Q: What is the target, and where does the binder sit?

A: It is a RICIN domain-containing protein from Actinomycetes, possibly just one domain of it. A nanobody sits against a largely hydrophobic patch of strands and loops. All structures and outcomes here are computed, not measured.

Q: The target sequence is: MRTLGRCIDATGNGTANGTLLQLWDCNGGGAQQWIPQANGTLRNPQSGRCLDSPNGSNGNGTRLQLWDCNGSPAQQFFKH

The starting nanobody is: EVQLVESGGGLVQAGGSLRLSCVASGIGSELPFMAWYRQPPGNERDWVATIFEIPTREADSVKGRFTVSRDNAKNTLYLQMNSLEPEDTATYYCWDIFRGIWGQGTLVTVSS

Predicted starting complex, target first:
Amino acid sequence: MRTLGRCIDATGNGTANGTLLQLWDCNGGGAQQWIPQANGTLRNPQSGRCLDSPNGSNGNGTRLQLWDCNGSPAQQFFKH
Amino acid sequence: EVQLVESGGGLVQAGGSLRLSCVASGIGSELPFMAWYRQPPGNERDWVATIFEIPTREADSVKGRFTVSRDNAKNTLYLQMNSLEPEDTATYYCWDIFRGIWGQGTLVTVSS
Repeated sequence: MRTLGRCIDATGNGTANGTLLQLWDCNGGGAQQWIPQANGTLRNPQSGRCLDSPNGSNGNGTRLQLWDCNGSPAQQFFKH
Repeated sequence: EVQLVESGGGLVQAGGSLRLSCVASGIGSELPFMAWYRQPPGNERDWVATIFEIPTREADSVKGRFTVSRDNAKNTLYLQMNSLEPEDTATYYCWDIFRGIWGQGTLVTVSS
């Protein structure tokens, strides 16, 4: 991690459904915390929401967002 | 705009090893959230491995044999494939999950 890139970050420190994600300088804040879950999703503890791809996990050009954790393919990035 | 180019595929005997590379180019081409998928001939794309910032995870079918890693200084994603089996024959694609873009794929053929 010596050459840290930017971190995946909830824009504007947002917590609501539909908050878009961005790359931002890593700061250790709650908007940048992501906890891998057993079902293959990534949960943001600050919001209680999950990292979500509105067009599904394989969508082209789709902006990632926060969305209520639902375990759908749109949220499963560590599949089994 | 970011582009992904896979390389390192080829013909290999069962039990052999290959290392695939996925190089990102373009402005802002960090690779914070990436995956490898593979598409066997005549089949759908199957998940192989995902890397998110620090944690990595590999599909159960390849766990212990394949390892995903990243070199952030080179904006390059790797897939180390060991103990290859004929069932691993597929076109392997890298996927930038954050940006929603795929590479063009690299073919791996494992002969018995």

How are residues numbered and variants compared?

A: Numbering is sequential along each chain, with no antibody scheme. Each variant is built on and compared with the template, the best design so far. Mutations are always in the binder.

Q: Ile97Glu changes a CDR3 residue that rests against target Phe77. Is that a predicted gain or loss for binding?

A: Seemingly a large loss. No reliable pose emerges, so new contacts are unknown. A charged carboxylate is probably a poor partner for that aromatic ring.

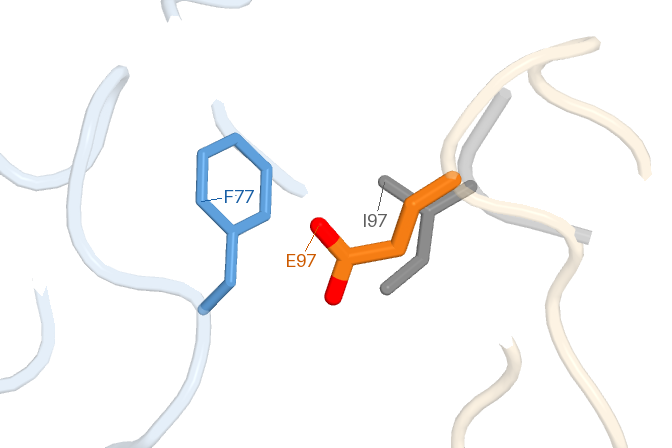
Ile97Glu by target Phe77, laid onto the template's pose, with the old side chain gray, the new one orange and target residues blue. Each close-up shows one of several predicted models, with close polar atoms joined by dashes; the text follows the consensus of the predictions, so the two can differ.

Q: In CDR2, Phe52 contacts target Ile8, Trp34, Leu42, Leu51 and Phe78. Is Phe52Leu expected to bind more strongly?

A: No, it is predicted to be weaker. Leucine keeps only Trp34 and Leu42, and binder Phe33 loses target Leu64. Though still hydrophobic, leucine appears too small to span this pocket.

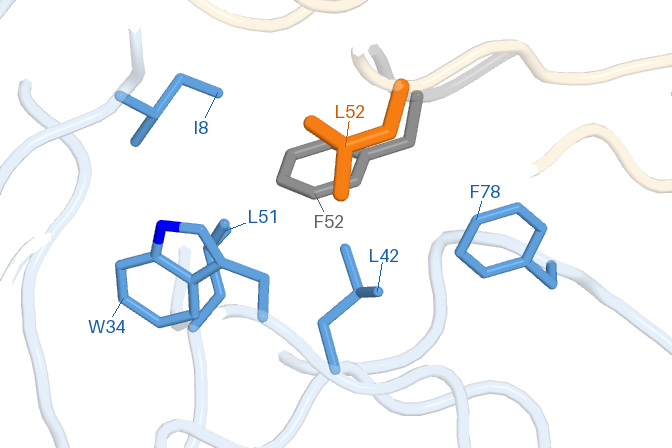
Phe52Leu with target Ile8, Trp34, Leu42, Leu51 and Phe78.

Q: In CDR1, Glu30 forms a salt bridge with target Arg6, and Pro32 lies against target Ile8 and Leu23. What does Glu30Asp/Pro32Val do to binding?

A: Predicted binding is enhanced, and this becomes the template. Val32 keeps both hydrophobic partners, while Asp30 only grazes target Gly5, Arg6 and Leu23. Binder Arg99 also no longer sits near the like charge of Arg6. That relief, or a freer backbone without proline, may help, but neither mutation can be credited alone.

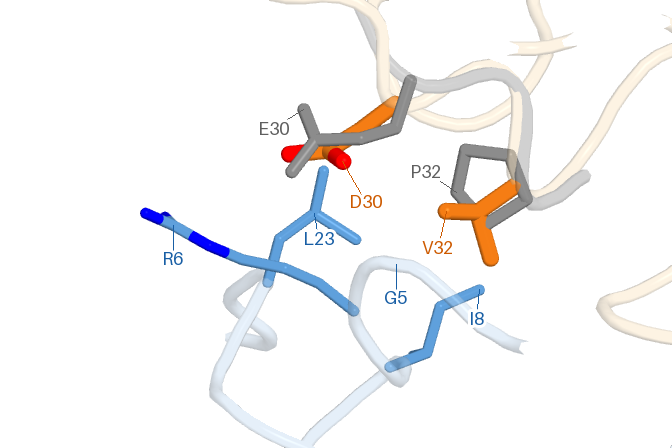
Glu30Asp/Pro32Val with target Gly5, Arg6, Ile8 and Leu23.

Q: Pro55 in CDR2 touches target Pro36 in the starting design but has no consistent partner in the template. How does Pro55Tyr compare in predicted affinity?

A: It outperforms the template and replaces it. Tyrosine lies against target Pro36 and Phe78, plausibly covering nonpolar surface that proline leaves exposed.

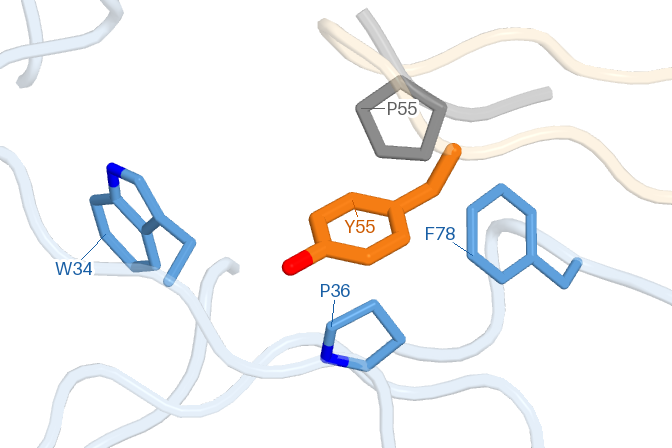
Pro55Tyr with target Trp34, Pro36 and Phe78.

Q: Phe52Gln/Tyr55Lys replaces both the ring in the Trp34 pocket and the ring against target Pro36 and Phe78. Gain or loss?

A: A large predicted loss, with no dependable pose. Polar and charged groups presumably suit these nonpolar surfaces badly, though the two effects cannot be separated.

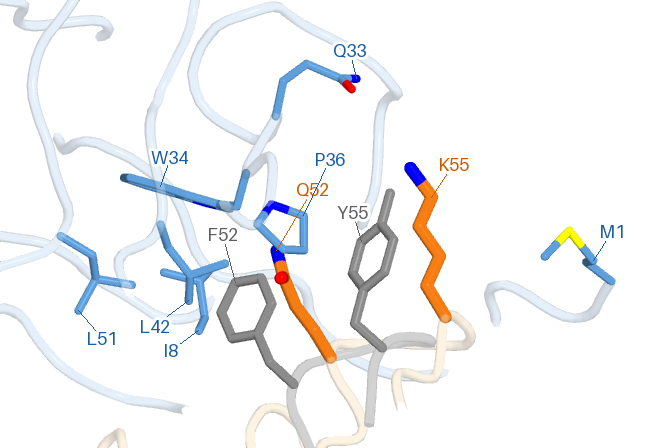
Phe52Gln/Tyr55Lys with target Ile8, Trp34, Pro36, Leu42 and Leu51.

Q: Phe33 in CDR1 nestles among target Ile8, Leu42, Leu51, Leu64 and Phe77. Is Phe33Arg a stronger binder?

A: No, it is predicted to be far weaker, and the model cannot place it confidently. Burying a positive charge among these hydrocarbon side chains is likely to be costly.

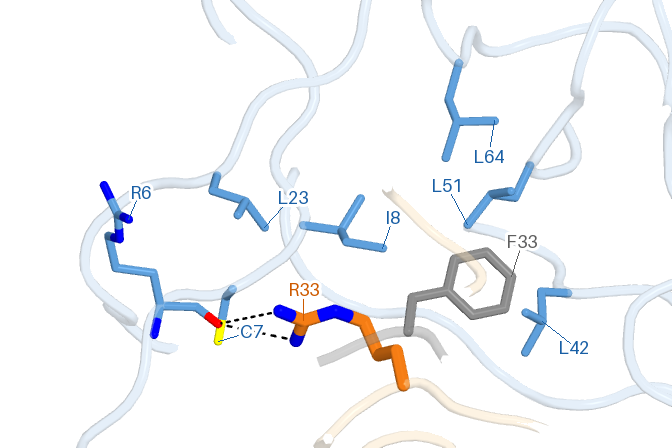
Phe33Arg with target Ile8, Leu23, Leu42, Leu51 and Leu64.

Q: Gly100 in CDR3 just brushes target Asn58 and Gly59. What is the consequence of Gly100Leu?

A: Predicted binding is sharply reduced. The pose shifts, leucine only skims target Ser53, Ser57, Gly59 and Thr62, and binder Thr50 stops packing against target Phe77. There may be little room here, or the loop may need glycine's flexibility.

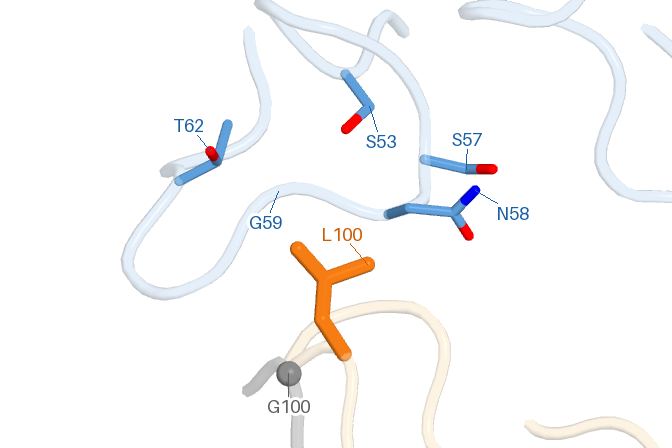
Gly100Leu with target Ser53, Ser57, Asn58, Gly59 and Thr62.

Q: Arg57 in CDR2 leans on target Phe78. How does Arg57Ser compare with the template?

A: It falls far short in predicted affinity. The nanobody adopts a different pose, with serine hydrogen-bonded to the backbone of target Gln76. Arginine's long side chain and flat, charged tip suit an aromatic ring and may help hold the original orientation.

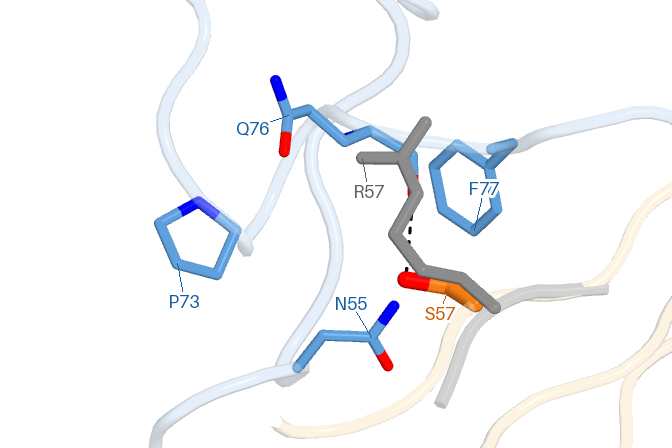
Arg57Ser with target Asn55, Pro73, Gln76 and Phe77, the template laid onto the variant's pose.

Q: Tyr55Ile changes the residue lying against target Pro36 and Phe78. Is it a gain or a loss?

A: A predicted gain, making this the template. Isoleucine touches only Pro36, while binder Glu53 picks up target Cys7. A compact, branched side chain may let CDR2 settle better, but the contacts do not fully explain the gain.

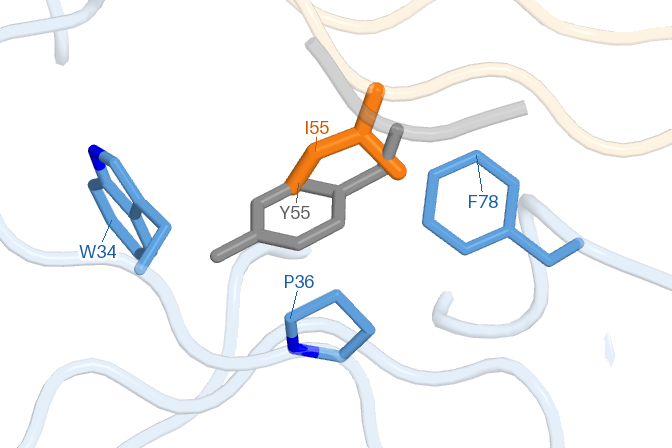
Tyr55Ile with target Trp34, Pro36 and Phe78.

Q: With Ile55 resting on target Pro36, is Ile55Trp a stronger binder?

A: No, the prediction is weaker binding. Tryptophan reaches both Pro36 and Phe78, and binder Glu53 trades target Cys7 for Leu4. New contacts appear elsewhere too, yet bulk here may nudge the loop from its preferred seat.

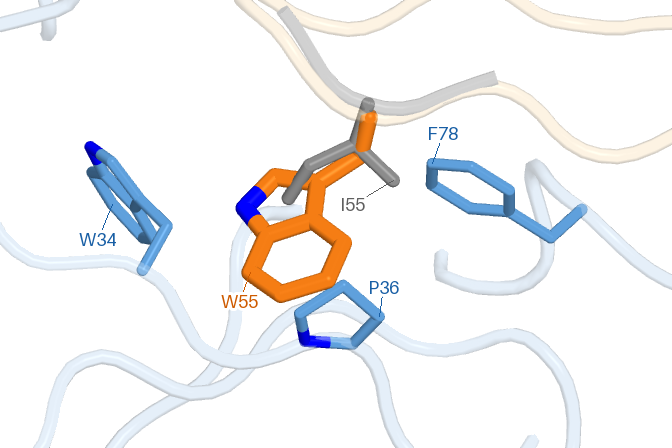
Ile55Trp with target Trp34, Pro36 and Phe78.

Q: Arg99 in CDR3 makes only glancing contact with target Leu23. What does Arg99Tyr do to binding?

A: Predicted binding is essentially unaltered, so the template keeps arginine. Tyrosine does settle against Leu23, but this position is probably too peripheral for that to matter much.

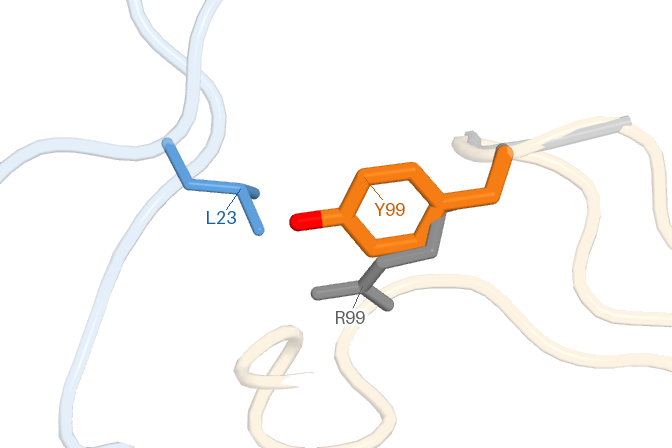
Arg99Tyr with target Leu23.

Q: Phe33 now contacts target Leu42, Leu51, Leu64 and Phe77, while Gly100 grazes target Asn58, Gly59 and Asn60. How does Phe33Pro/Gly100Leu compare?

A: It falls far below the template in predicted affinity. In a shifted pose, Pro33 touches only target Ile8, Leu100 meets Asn58, Thr62 and Leu64, and binder Phe52 loses Ile8 and Leu51. New CDR1 hydrogen bonds to target Arg6 do not compensate. Emptying the Phe33 pocket probably hurts, but Gly100Leu is also damaging alone.

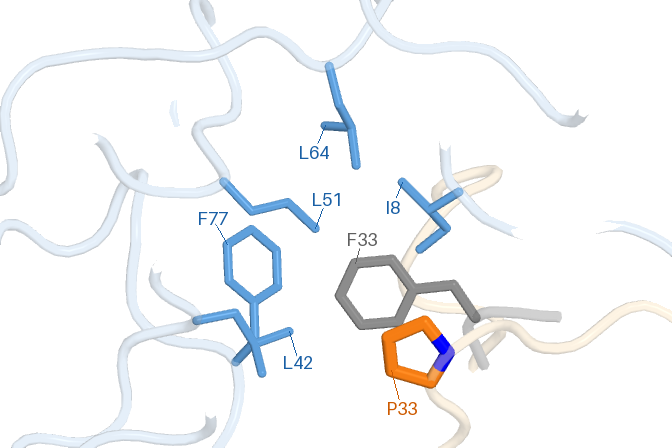
The Phe33Pro mutation with target Ile8, Leu42, Leu51, Leu64 and Phe77.

Q: Glu53 in CDR2 touches target Cys7 and hydrogen-bonds to the backbone of Ile8. Is Glu53Val a gain or a loss?

A: A predicted loss. Valine hardly reaches either residue. Its side chain cannot accept a hydrogen bond, which likely leaves that stretch of target backbone without a partner.

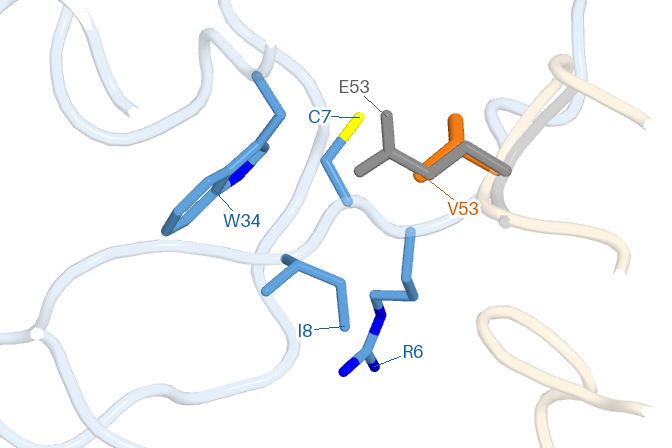
Glu53Val with target Arg6, Cys7, Ile8 and Trp34.

Q: Phe52Gly removes the ring lying among target Ile8, Trp34, Leu42, Leu51 and Phe78. Does it bind more strongly?

A: No, it is predicted to be much weaker. Glycine makes no lasting contact, binder Val32 loses its packing on Ile8, and Glu53 loses its hydrogen bond. The ring seems both to fill the pocket and to position its neighbours, consistent with the milder loss from leucine.

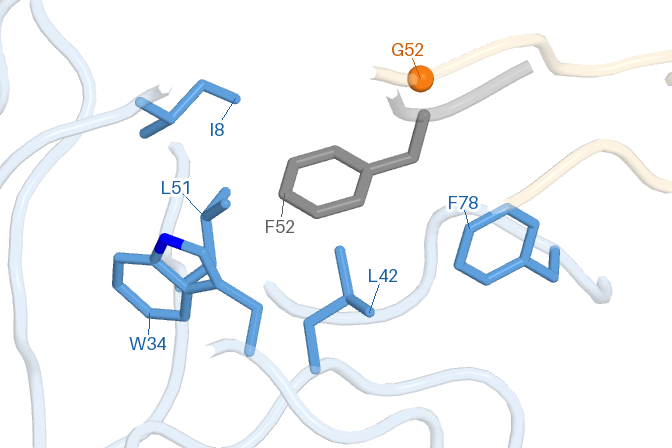
Phe52Gly with target Ile8, Trp34, Leu42, Leu51 and Phe78.

Q: Phe33Trp enlarges the ring against target Leu42, Leu51, Leu64 and Phe77. What is the consequence?

A: Predicted binding is greatly reduced. Tryptophan keeps those partners and adds Ile8, but binder Thr50 loses its hydrogen bond to the Phe77 backbone, and Ile97 loses contact with Phe77. The larger ring may wedge that part of the interface apart.

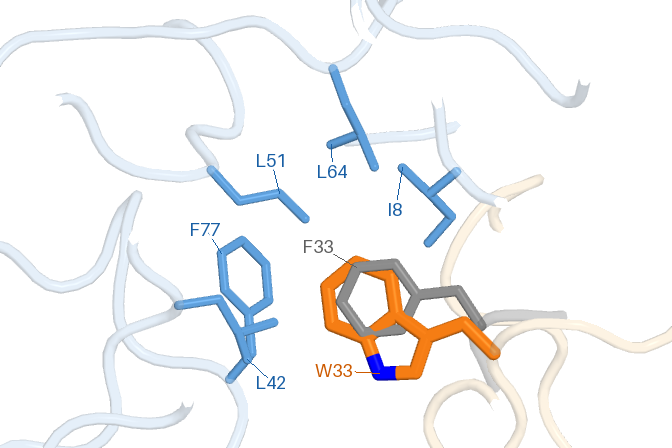
Phe33Trp with target Ile8, Leu42, Leu51, Leu64 and Phe77.

Q: Val32 lies on target Ile8 and Leu23, next to Phe33 in its leucine-lined pocket. How does Val32Tyr/Phe33His compare?

A: It falls short of the template in predicted affinity. Tyr32 lies against target Arg6 instead, and His33 meets Cys7 and Ile8. Both leave their earlier hydrophobic partners, which probably explains the loss, though the share of each is unknown.

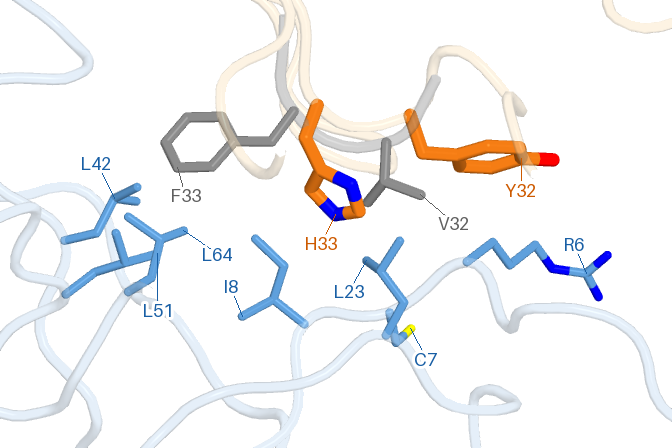
Val32Tyr/Phe33His with target Arg6, Cys7, Ile8, Leu23, Leu42, Leu51 and Leu64.

Q: Glu53Trp replaces the residue that touches target Cys7 and bonds to the Ile8 backbone. Gain or loss?

A: A large predicted loss. Tryptophan lies against target Leu4, Gly5 and Cys26 instead. As with valine, the hydrogen bond is gone, and extra packing apparently cannot replace it.

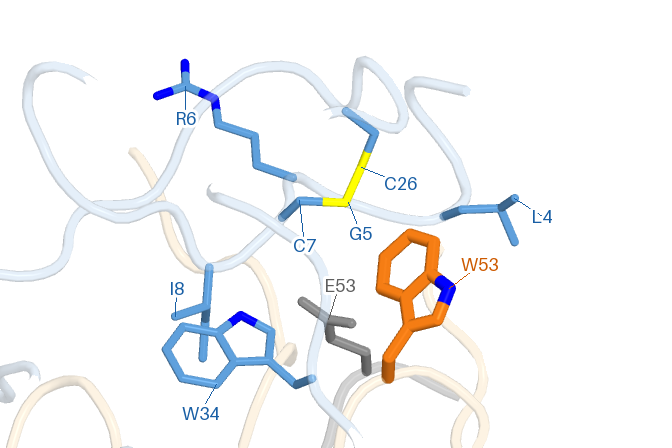
Glu53Trp with target Leu4, Gly5, Arg6, Cys7, Ile8, Cys26 and Trp34.

Q: Which design is best overall?

A: Glu30Asp/Pro32Val/Pro55Ile, which is predicted to bind far better than the start. Its interface is modelled with confidence, and in this model Asp30 does form a salt bridge with target Arg6.

Its sequence is: EVQLVESGGGLVQAGGSLRLSCVASGIGSDLVFMAWYRQPPGNERDWVATIFEIITREADSVKGRFTVSRDNAKNTLYLQMNSLEPEDTATYYCWDIFRGIWGQGTLVTVSS

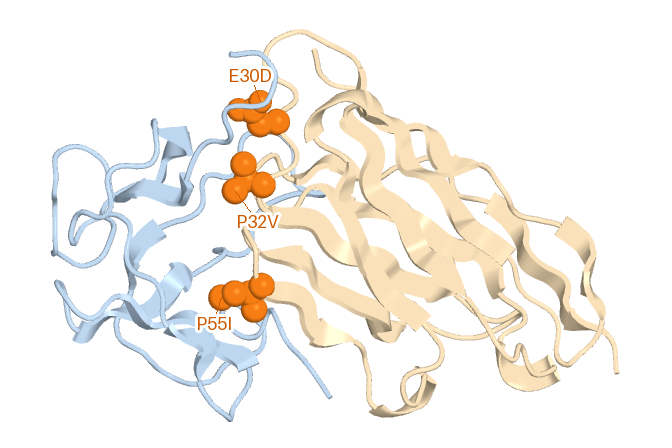
The whole final complex, with the target pale blue, the binder pale orange and side chains that differ from the start as orange spheres.

Q: What does this target want from a binder?

A: The predictions favor a closely fitted hydrophobic core: binder Phe33 among target Leu42, Leu51, Leu64 and Phe77, and binder Phe52 among target Ile8, Trp34, Leu42, Leu51 and Phe78. Around it, they favor nonpolar Ile97 on target Phe77, compact Ile55 on Pro36, long Arg57 on Phe78, and a hydrogen-bond acceptor, Glu53, at the Ile8 backbone. Binder Asp30 and Val32 are favored as a pair, while position 99 accepts arginine or tyrosine.

Binder Trp47, Thr50 and Phe98 also carry the modelled interface, although no variant tests them. The predictions disfavor charge at binder positions 33 and 97, shrinking 52 or 57, tryptophan at 33, 53 or 55, and leucine in place of Gly100. Extra contacts seem worth little when they displace existing ones.